# Side-chain changes in a nanobody against a bacterial DUF2750 protein

The nanobody covers a mixed surface on a bacterial DUF2750 domain-containing protein. Nonpolar side chains from helix and strand lie between an exposed loop on one side and charged helical residues on the other. All structures and binding effects described here come from computation, and none has been measured.

Target sequence: MQVSPVYKPISKDLFLKVGLFKSMMYCGVLWGLYKDGWAMSRHQDDPIFPFWLSAAHAERYVKAYWPNYTVRKIDPKDFNNALLPTLQRLNVIPALYTAKGLKVKLTALQMSQFFFSSQTLHFI

Starting nanobody sequence: QVQLQESGGGLVQPGGSLRLSCAASGRGFSLVALGWFRQAPGKGREFVASISYNGGTTDYTDSVKGRFTISRDNAKNTMYLQMNNLKPEDTATYYCARNEMPFVSRRESDYHHWGQGTQVTVSS

Predicted structure:
């Protein structure tokens, strides 16, 4: 298991995406790719779990790169409560994709801290 | 040190019922998906049912839908398969299996820990 040693201050771009991502959690809009099992891949030798905030973005990606897969919803509670801890244990990186490709590549611990921390509860 | 042990197999008449149990050891039971597979003589091993880490999602092969029910008790580290209205084509060795990921999967290759199997025979 290896956690990135570098905590970076939130860039302006990431800060805006955190707000959008938290807002979209209330709509239950996490998506992965599925064909009898969930898609995993590699990026620069790192094993990744790719996911999207938009089904349409995921659908365009699957047509281009994973033609036999379908887009499948991931419940944000299951994502945070089970998937992120599992990815951390397996040293797999949750990788957020947008229409323009890979946008956010953080360790599972960093993803949990930035997007699913108690700060979400403070904003309610 | 994950170990899985099936029990509850046996000989039963068509239309009868059996309940299989899978006792698990090792850590992390409540974070992983589990599955049942079966292998009939002269055939490959096939997917029967899968259940997510918290039991919130289940999946079944078409031939057992409505007759088989997968369940789990995380406090007892045990998974179950209730098999009702059994048919001769259900005759097989049944295996419990553990996926390190929390979500259901039909892919045999996603399961890294397997029990030794329990025989279910359905005949007149």
């Amino acid at each position: 298991m290896q956690v990135s040693p570098v905590y970076k201050p939130i860039s302006k771009d990431l800060f805006l995406k955190v707000g959008l991502f938290k807002s979209m959690m209330y709509c239950g809009v996490l998506w992965g790719l599925y064909k009898d099992g969930w898609a995993m891949s590699r990026h620069q030798d790192d094993p990744i779990f790719p996911f999207w905030l938009s089904a349409a973005h995921a659908e365009r990606y699957v047509k281009a790169y994973w033609p036999n897969y379908t887009v499948r919803k991931i419940d944000p509670k299951d994502f945070n409560n089970a998937l992120l801890p599992t990815l951390q244990r397996l040293n797999v990186i949750p990788a957020l994709y947008t229409a323009k490709g890979l946008k956010v590549k953080l360790t599972a611990l960093q993803m949990s801290q930035f997007f699913f921390s108690s700060q979400t509860l403070h904003f309610i | 040190q994950v170990q899985l042990q099936e029990s509850g197999g046996g000989l039963v008449q068509p239309g009868g019922s059996l309940r299989l149990s899978c006792a698990a050891s090792g850590r992390g039971f409540s974070l992983v998906a589990l599955g049942w597979f079966r292998q009939a003589p002269g055939k490959g091993r096939e997917f029967v049912a899968s259940i997510s880490y918290n039991g919130g999602t289940t999946d079944y092969t078409d031939s057992v839908k409505g007759r088989f029910t997968i369940s789990r008790d995380n406090a007892k580290n045990t998974m179950y398969l209730q098999m009702n209205n059994l048919k001769p084509e259900d005759t097989a060795t049944y295996y419990c299996a553990r996926n390190e990921m929390p979500f259901v999967s039909r892919r045999e290759s996603d399961y890294h820990h397997w029990g030794q199997g329990t025989q279910v025979t359905v005949s007149s």

Residues are numbered sequentially along each chain, not by an antibody scheme.

In the starting design, CDR3 makes most of the contacts. Its Met101, Pro102 and Phe103 meet at the target's Leu83, while residues 105 to 107 follow the target loop around Asp36. At the edges, nanobody Glu100 pairs with target Arg89, and Tyr53 of CDR2 lies against target Asp78 and Ala82. Each design is built from, and compared with, the best design so far.

## Y53I, E100S and S105I

With Y53I, E100S and S105I, predicted binding is much weaker. The changes remove the side chains that hydrogen-bond to the target's Asp78 (Tyr53), form a salt bridge with Arg89 (Glu100) and hydrogen-bond to the Asp36 backbone (Ser105). Isoleucine has no polar side-chain group and serine has no charge. The variant cannot be placed reliably on the target, so its contacts are unknown.

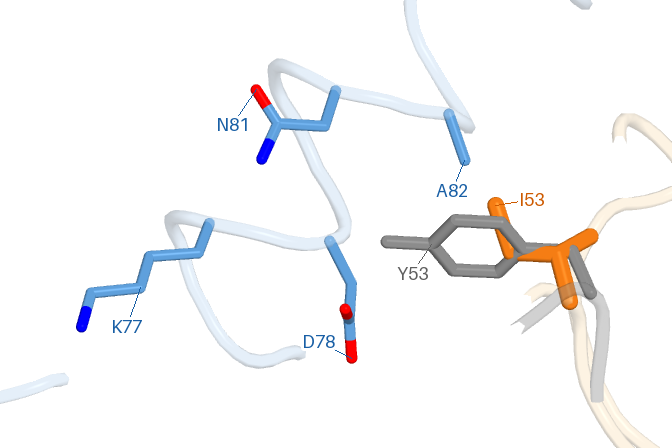
Y53I on the earlier design's pose near target Asp78 and Ala82, with the old side chain gray, the new one orange and target residues blue. Here and below, any dashes link polar atoms that lie close in one sampled model; the text counts only contacts that most of the models share.

## V32L, Y53V and R106K

Combining V32L, Y53V and R106K sharply reduces predicted binding and leaves the binding geometry uncertain. Val32 in CDR1 only grazes the target's Arg89, and Arg106 bonds to target Asp36 through its backbone, which lysine could also do. Replacing the Tyr53 ring and hydroxyl with a small valine is the most drastic change chemically, but its effect is not isolated.

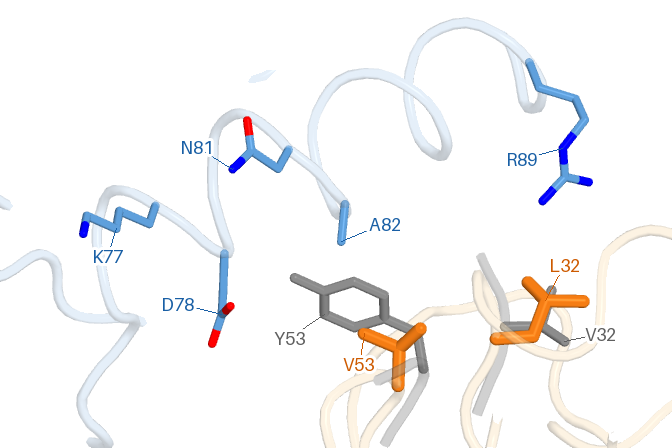
Y53V and V32L, with target Asp78, Ala82 and Arg89.

## Y53I, E100W and S105Y

Predicted binding is also far weaker with Y53I, E100W and S105Y. The original side-chain bonds to the target's Asp78, Arg89 and Asp36 are again given up, this time with large rings at positions 100 and 105. Added bulk does not appear to compensate, and no dependable model of the complex emerges.

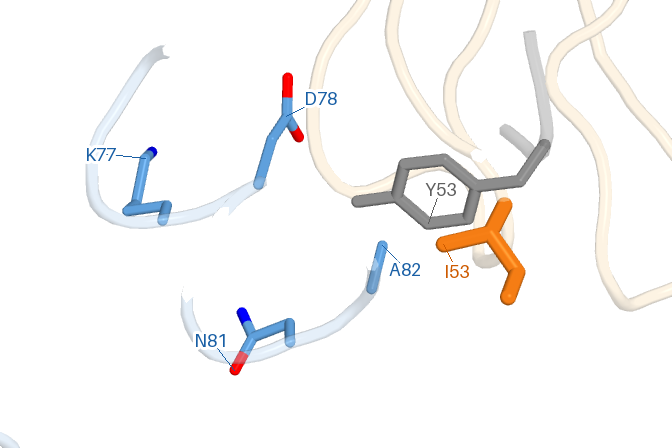
Y53I beside target Lys77, Asp78, Asn81 and Ala82.

## Y53F, S105G and R107W

The changes Y53F, S105G and R107W greatly reduce predicted binding. The first two delete hydroxyls that bond to the target. The third replaces an arginine that lies along target Asp36 and Gly37 and hydrogen-bonds to Tyr69 and the Trp38 backbone. A rigid indole is probably a poor substitute for that flexible donor, although the variant's position is too uncertain to tell.

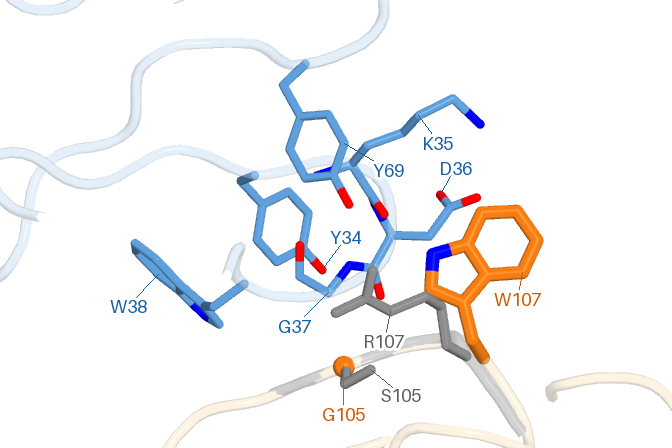
R107W and S105G on the earlier design's pose, with target Asp36, Gly37, Trp38 and Tyr69.

## R107N

R107N alone makes predicted binding much weaker. Asn107 keeps the backbone-to-backbone hydrogen bond and the contact with the target's Asp36, but loses Gly37, Trp38 and Tyr69. The main-chain pairing therefore seems insufficient by itself: asparagine is polar, but apparently too short to reach the arginine's other partners.

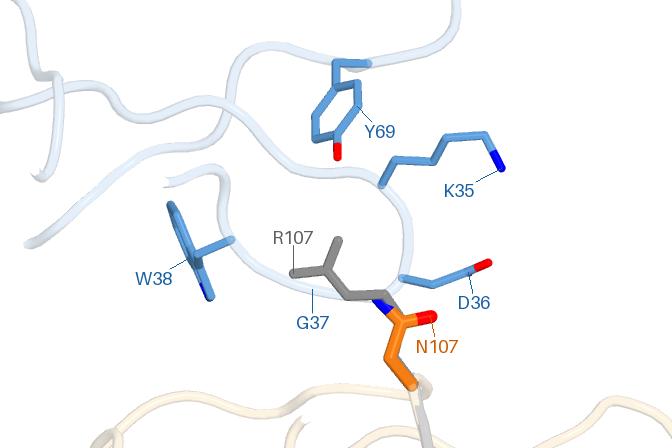
R107N with target Asp36, Gly37, Trp38 and Tyr69.

## P102L, F103V and S105T

Together, P102L, F103V and S105T weaken predicted binding severely, and no convincing placement is found. Pro102 normally rests on the target's Ala82, Leu83 and Thr86, while Phe103 fits among Trp38, Ile74, Asp78 and Leu83. Leucine lacks proline's backbone constraint, valine fills less space than phenylalanine, and threonine adds a branch beside the hydroxyl that bonds to target Asp36. Preserving general chemical character is apparently not enough here.

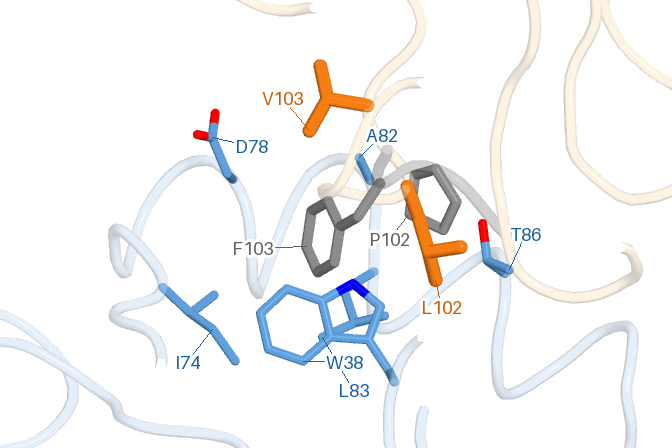
P102L and F103V among target Trp38, Ile74, Ala82, Leu83 and Thr86.

## Y53R, P102S and F103E

Predicted binding drops steeply with Y53R, P102S and F103E. No trustworthy arrangement is available to inspect. Arg53 could in principle pair with the target's Asp78, but the other changes put polar groups where Pro102 and Phe103 cover target Leu83. Burying a glutamate there, close to Asp78, is likely to be costly.

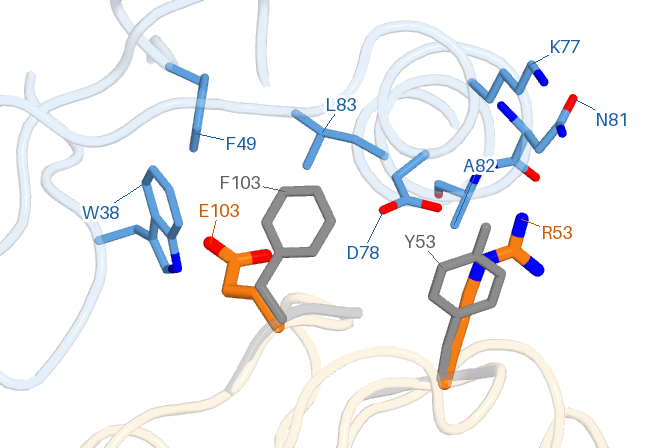
F103E and Y53R on the earlier design's pose, with target Trp38, Asp78, Ala82 and Leu83.

## M101F

With the single change M101F, predicted binding is stronger. Met101 contacts the target's Phe49, Leu83 and Leu87; Phe101 keeps these and also reaches Met40 and Leu90. The broad, rigid ring probably fills this hydrophobic pocket more completely than the slender methionine does. This becomes the best design so far, and Phe101 is carried forward.

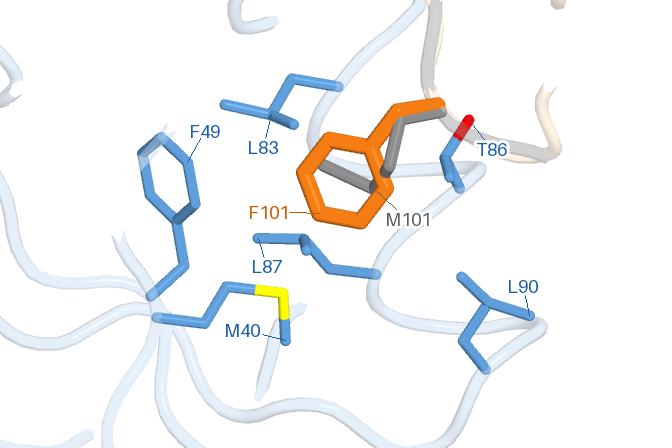
M101F with target Met40, Phe49, Leu83, Leu87 and Leu90.

## G56R, V104Y and R107N

Adding G56R, V104Y and R107N reduces predicted binding. Arg56 in CDR2, like the glycine, finds no stable partner. Val104 only brushes the target's Tyr34, Trp38 and Arg72, whereas Tyr104 lies against both rings and hydrogen-bonds to Arg72 and, through its backbone, to Trp38. Elsewhere, nanobody Asn54 gains a bond to target Asp78 and Glu100 loses contact with Leu90. Asn107 again gives up target Gly37 and Trp38, and its earlier result makes it the likeliest cause of the decline.

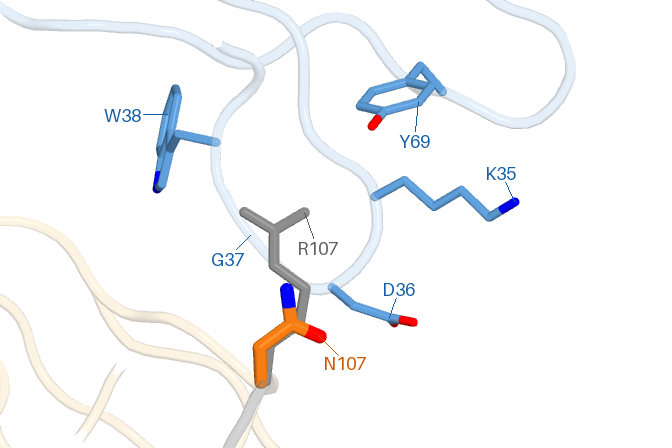
R107N next to target Asp36, Gly37 and Trp38.

## R107N with Phe101 present

Made alone in the best design so far, R107N again leaves predicted binding far weaker. This time the nanobody has no well-defined position on the target. The fuller packing at position 101 does not seem to offset losing the arginine's hold on target Gly37 and Trp38.

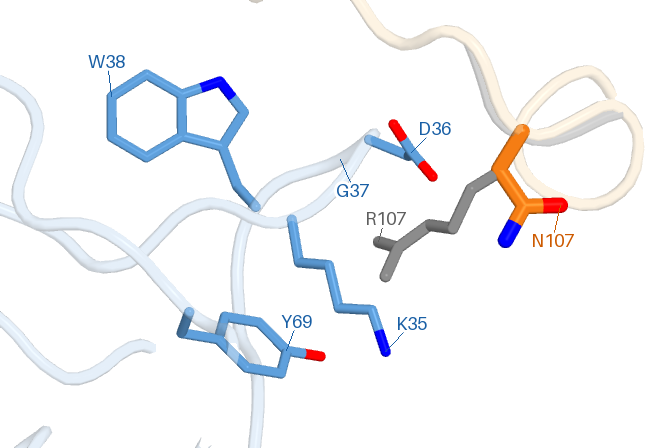
R107N on the earlier design's pose, beside the target loop from Lys35 to Trp38.

## T57N, E100D and V104Y

Predicted binding is essentially unchanged by T57N, E100D and V104Y. Asn57 in CDR2 comes into marginal contact with the target's Asp78, and nanobody Asn54 bonds to the same residue. Tyr104 engages target Tyr34, Trp38 and Arg72. The shorter Asp100 keeps its backbone bond to target Arg89 but loses the salt bridge and the Leu90 contact. Gains and losses may cancel, or each may matter little. The changes are not kept.

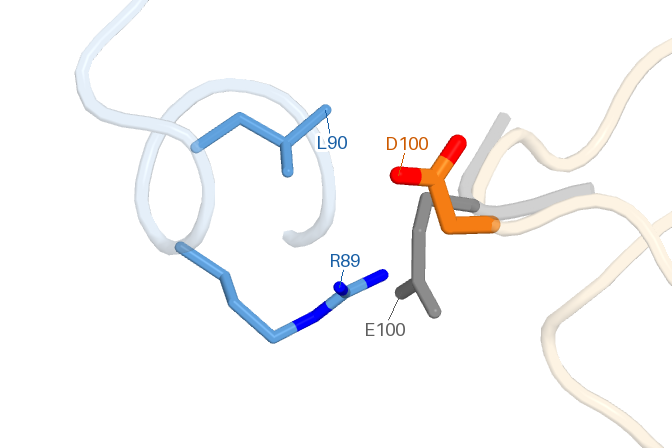
E100D with target Arg89 and Leu90.

## F103Y

F103Y, which adds only a hydroxyl, greatly reduces predicted binding. Tyr103 still contacts the target's Trp38, Ile74 and Leu83 but no longer Asp78, while nanobody Leu31 gains contact with Ala82. The hydroxyl finds no hydrogen-bond partner on the target. A plausible explanation is that this site fits phenylalanine closely and poorly accommodates a polar extension of the ring.

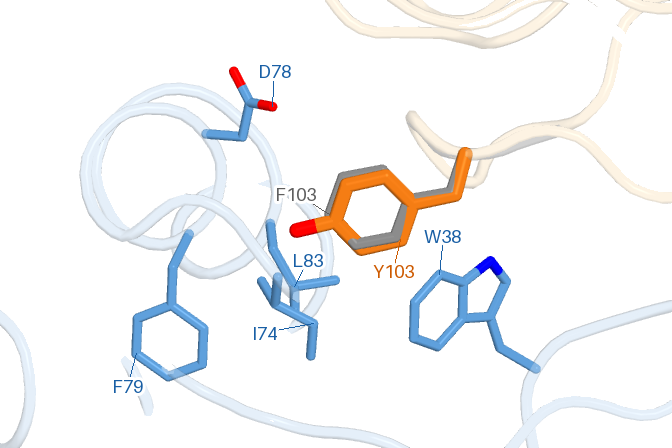
F103Y among target Trp38, Ile74, Asp78, Phe79 and Leu83.

## Y53F, F101W and R106K

With Y53F, F101W and R106K, predicted binding is much weaker. Phe53 stays against the target's Asp78 and Ala82 but loses the hydrogen bond. Trp101 and Lys106 keep the partners of the residues they replace, and nanobody Asp59 and Val104 even gain bonds, to target Tyr34, Arg72 and Trp38. The missing hydroxyl or crowding by the indole may be responsible, but the contacts do not explain so large a loss.

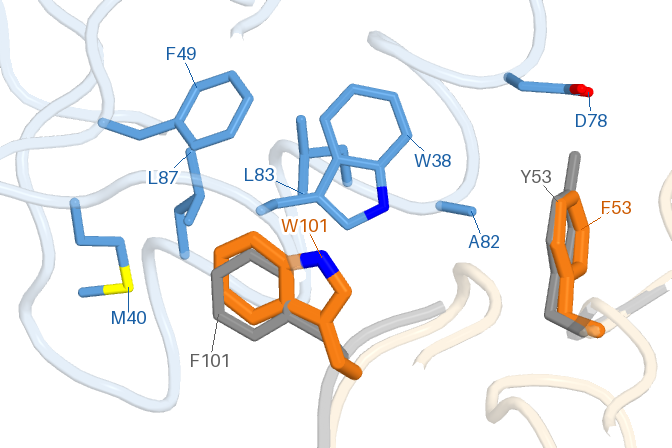
F101W and Y53F, with target Met40, Phe49, Asp78, Ala82 and Leu83.

## F103W

F103W gives weaker predicted binding, though the loss is smaller than with tyrosine. Trp103 retains the phenylalanine's contacts and adds a hydrogen bond to the target's Asp78. However, nanobody Tyr53 no longer rests against Asp78, suggesting that the larger ring disturbs its neighbor. Both enlargements of Phe103 are consistent with a site that has little spare room.

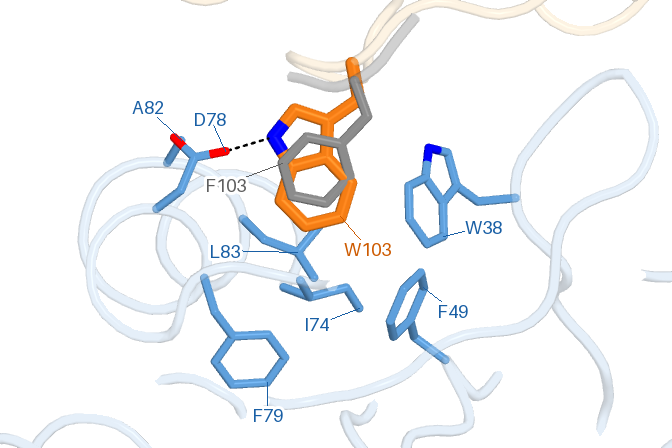
F103W with target Trp38, Ile74, Asp78 and Leu83.

## L31N, S52D and E100D

The combination of L31N, S52D and E100D improves predicted binding. Asn31 in CDR1, like the leucine, only skims the target's Asn81, Ala82 and Thr86. Ser52 in CDR2 has no stable contact, and Asp52 brings a negative charge close to target Asp78, which is normally unfavorable. Asp100 keeps the contact with target Leu90 but loses both bonds to Arg89. These contacts do not account for the gain, and no single change can be credited. All three are carried forward in the new best design so far.

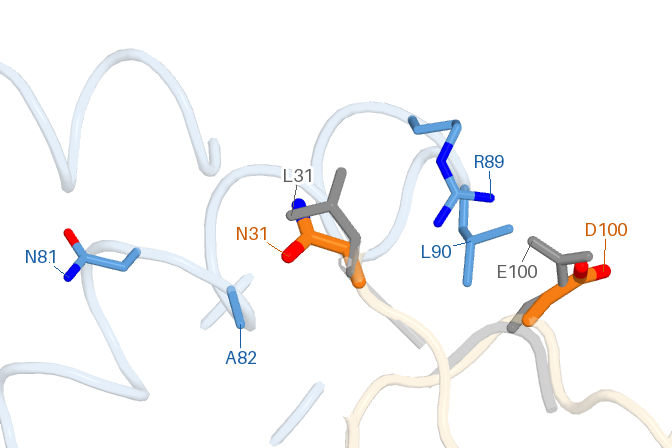
E100D and L31N, with target Asn81, Ala82, Arg89 and Leu90.

## G56R, V104Y and H112D

G56R, V104Y and H112D leave predicted binding about the same. Arg56 now forms salt bridges with the target's Asp75 and Asp78, and Tyr104 engages Tyr34, Trp38 and Arg72. Position 112 in CDR3 makes no lasting contact as either residue. In addition, nanobody Asn54 bonds to Asp78, Asp100 pairs with Arg89, and Asp52 is no longer close to Asp78. These exposed polar interactions may do little more than replace bonds to water. The design is not retained.

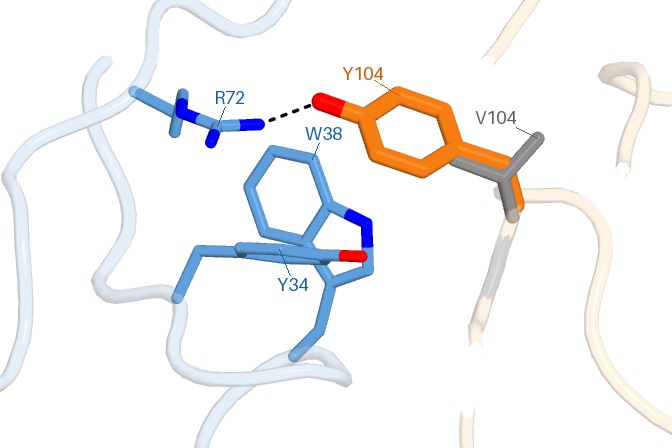
V104Y with target Tyr34, Trp38 and Arg72.

## G28T, V104Y and H112D

Predicted binding is likewise little changed with G28T, V104Y and H112D. Neither Thr28 in CDR1 nor Asp112 holds a contact with the target. Tyr104 makes the same interactions as in the preceding design, and the shifts at nanobody Asp52, Asn54 and Asp100 recur, so they do not require Arg56. Extra contacts at the margin again bring no net benefit, and the changes are not kept.

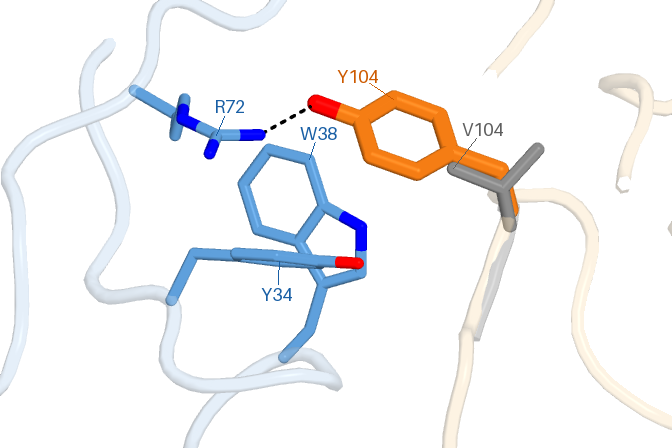
V104Y beside target Tyr34, Trp38 and Arg72.

## The resulting design

The best design overall carries L31N, S52D, E100D and M101F. Its predicted binding is stronger than that of the starting nanobody, and its interface is modelled with confidence. In this model, Phe101 contacts the target's Trp38, Met40, Phe49 and Leu83, so its exact neighbors vary somewhat between predictions.

Final nanobody sequence: QVQLQESGGGLVQPGGSLRLSCAASGRGFSNVALGWFRQAPGKGREFVASIDYNGGTTDYTDSVKGRFTISRDNAKNTMYLQMNNLKPEDTATYYCARNDFPFVSRRESDYHHWGQGTQVTVSS

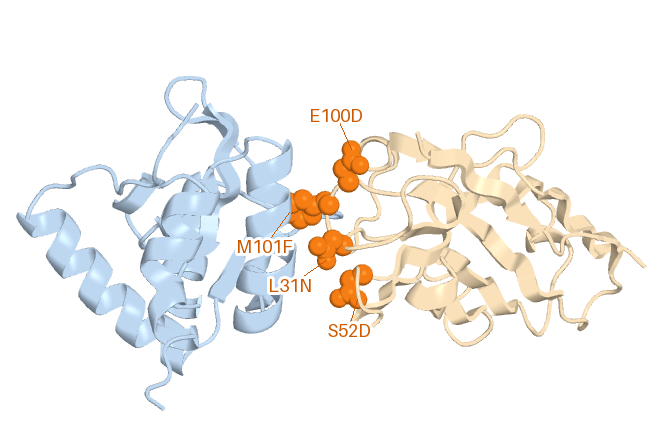
The final complex, with the target pale blue, the nanobody pale orange and the side chains that differ from the start as orange spheres.

## What the target asks of a binder

The predictions favor a closely fitted hydrophobic center around the target's Leu83. In the nanobody, this means phenylalanine at 101, facing target Met40 and Phe49, and phenylalanine at 103, between target Trp38 and Ile74. They also favor a long hydrogen-bond donor, arginine, at 107, where it follows the target loop from Asp36 to Trp38.

Nanobody Tyr53 at target Asp78, Pro102 on the helix, and Ser105 and Arg106 at target Asp36 are sensible to keep. Every design that alters them has much weaker predicted binding, although none is changed alone. Position 100 accepts aspartate, and its salt bridge with target Arg89 appears dispensable.

The predictions argue most clearly against shortening Arg107 and against extending or enlarging the Phe103 ring. Additional polar contacts at the rim, such as those of nanobody Arg56 and Tyr104, give no predicted advantage in the combinations tried.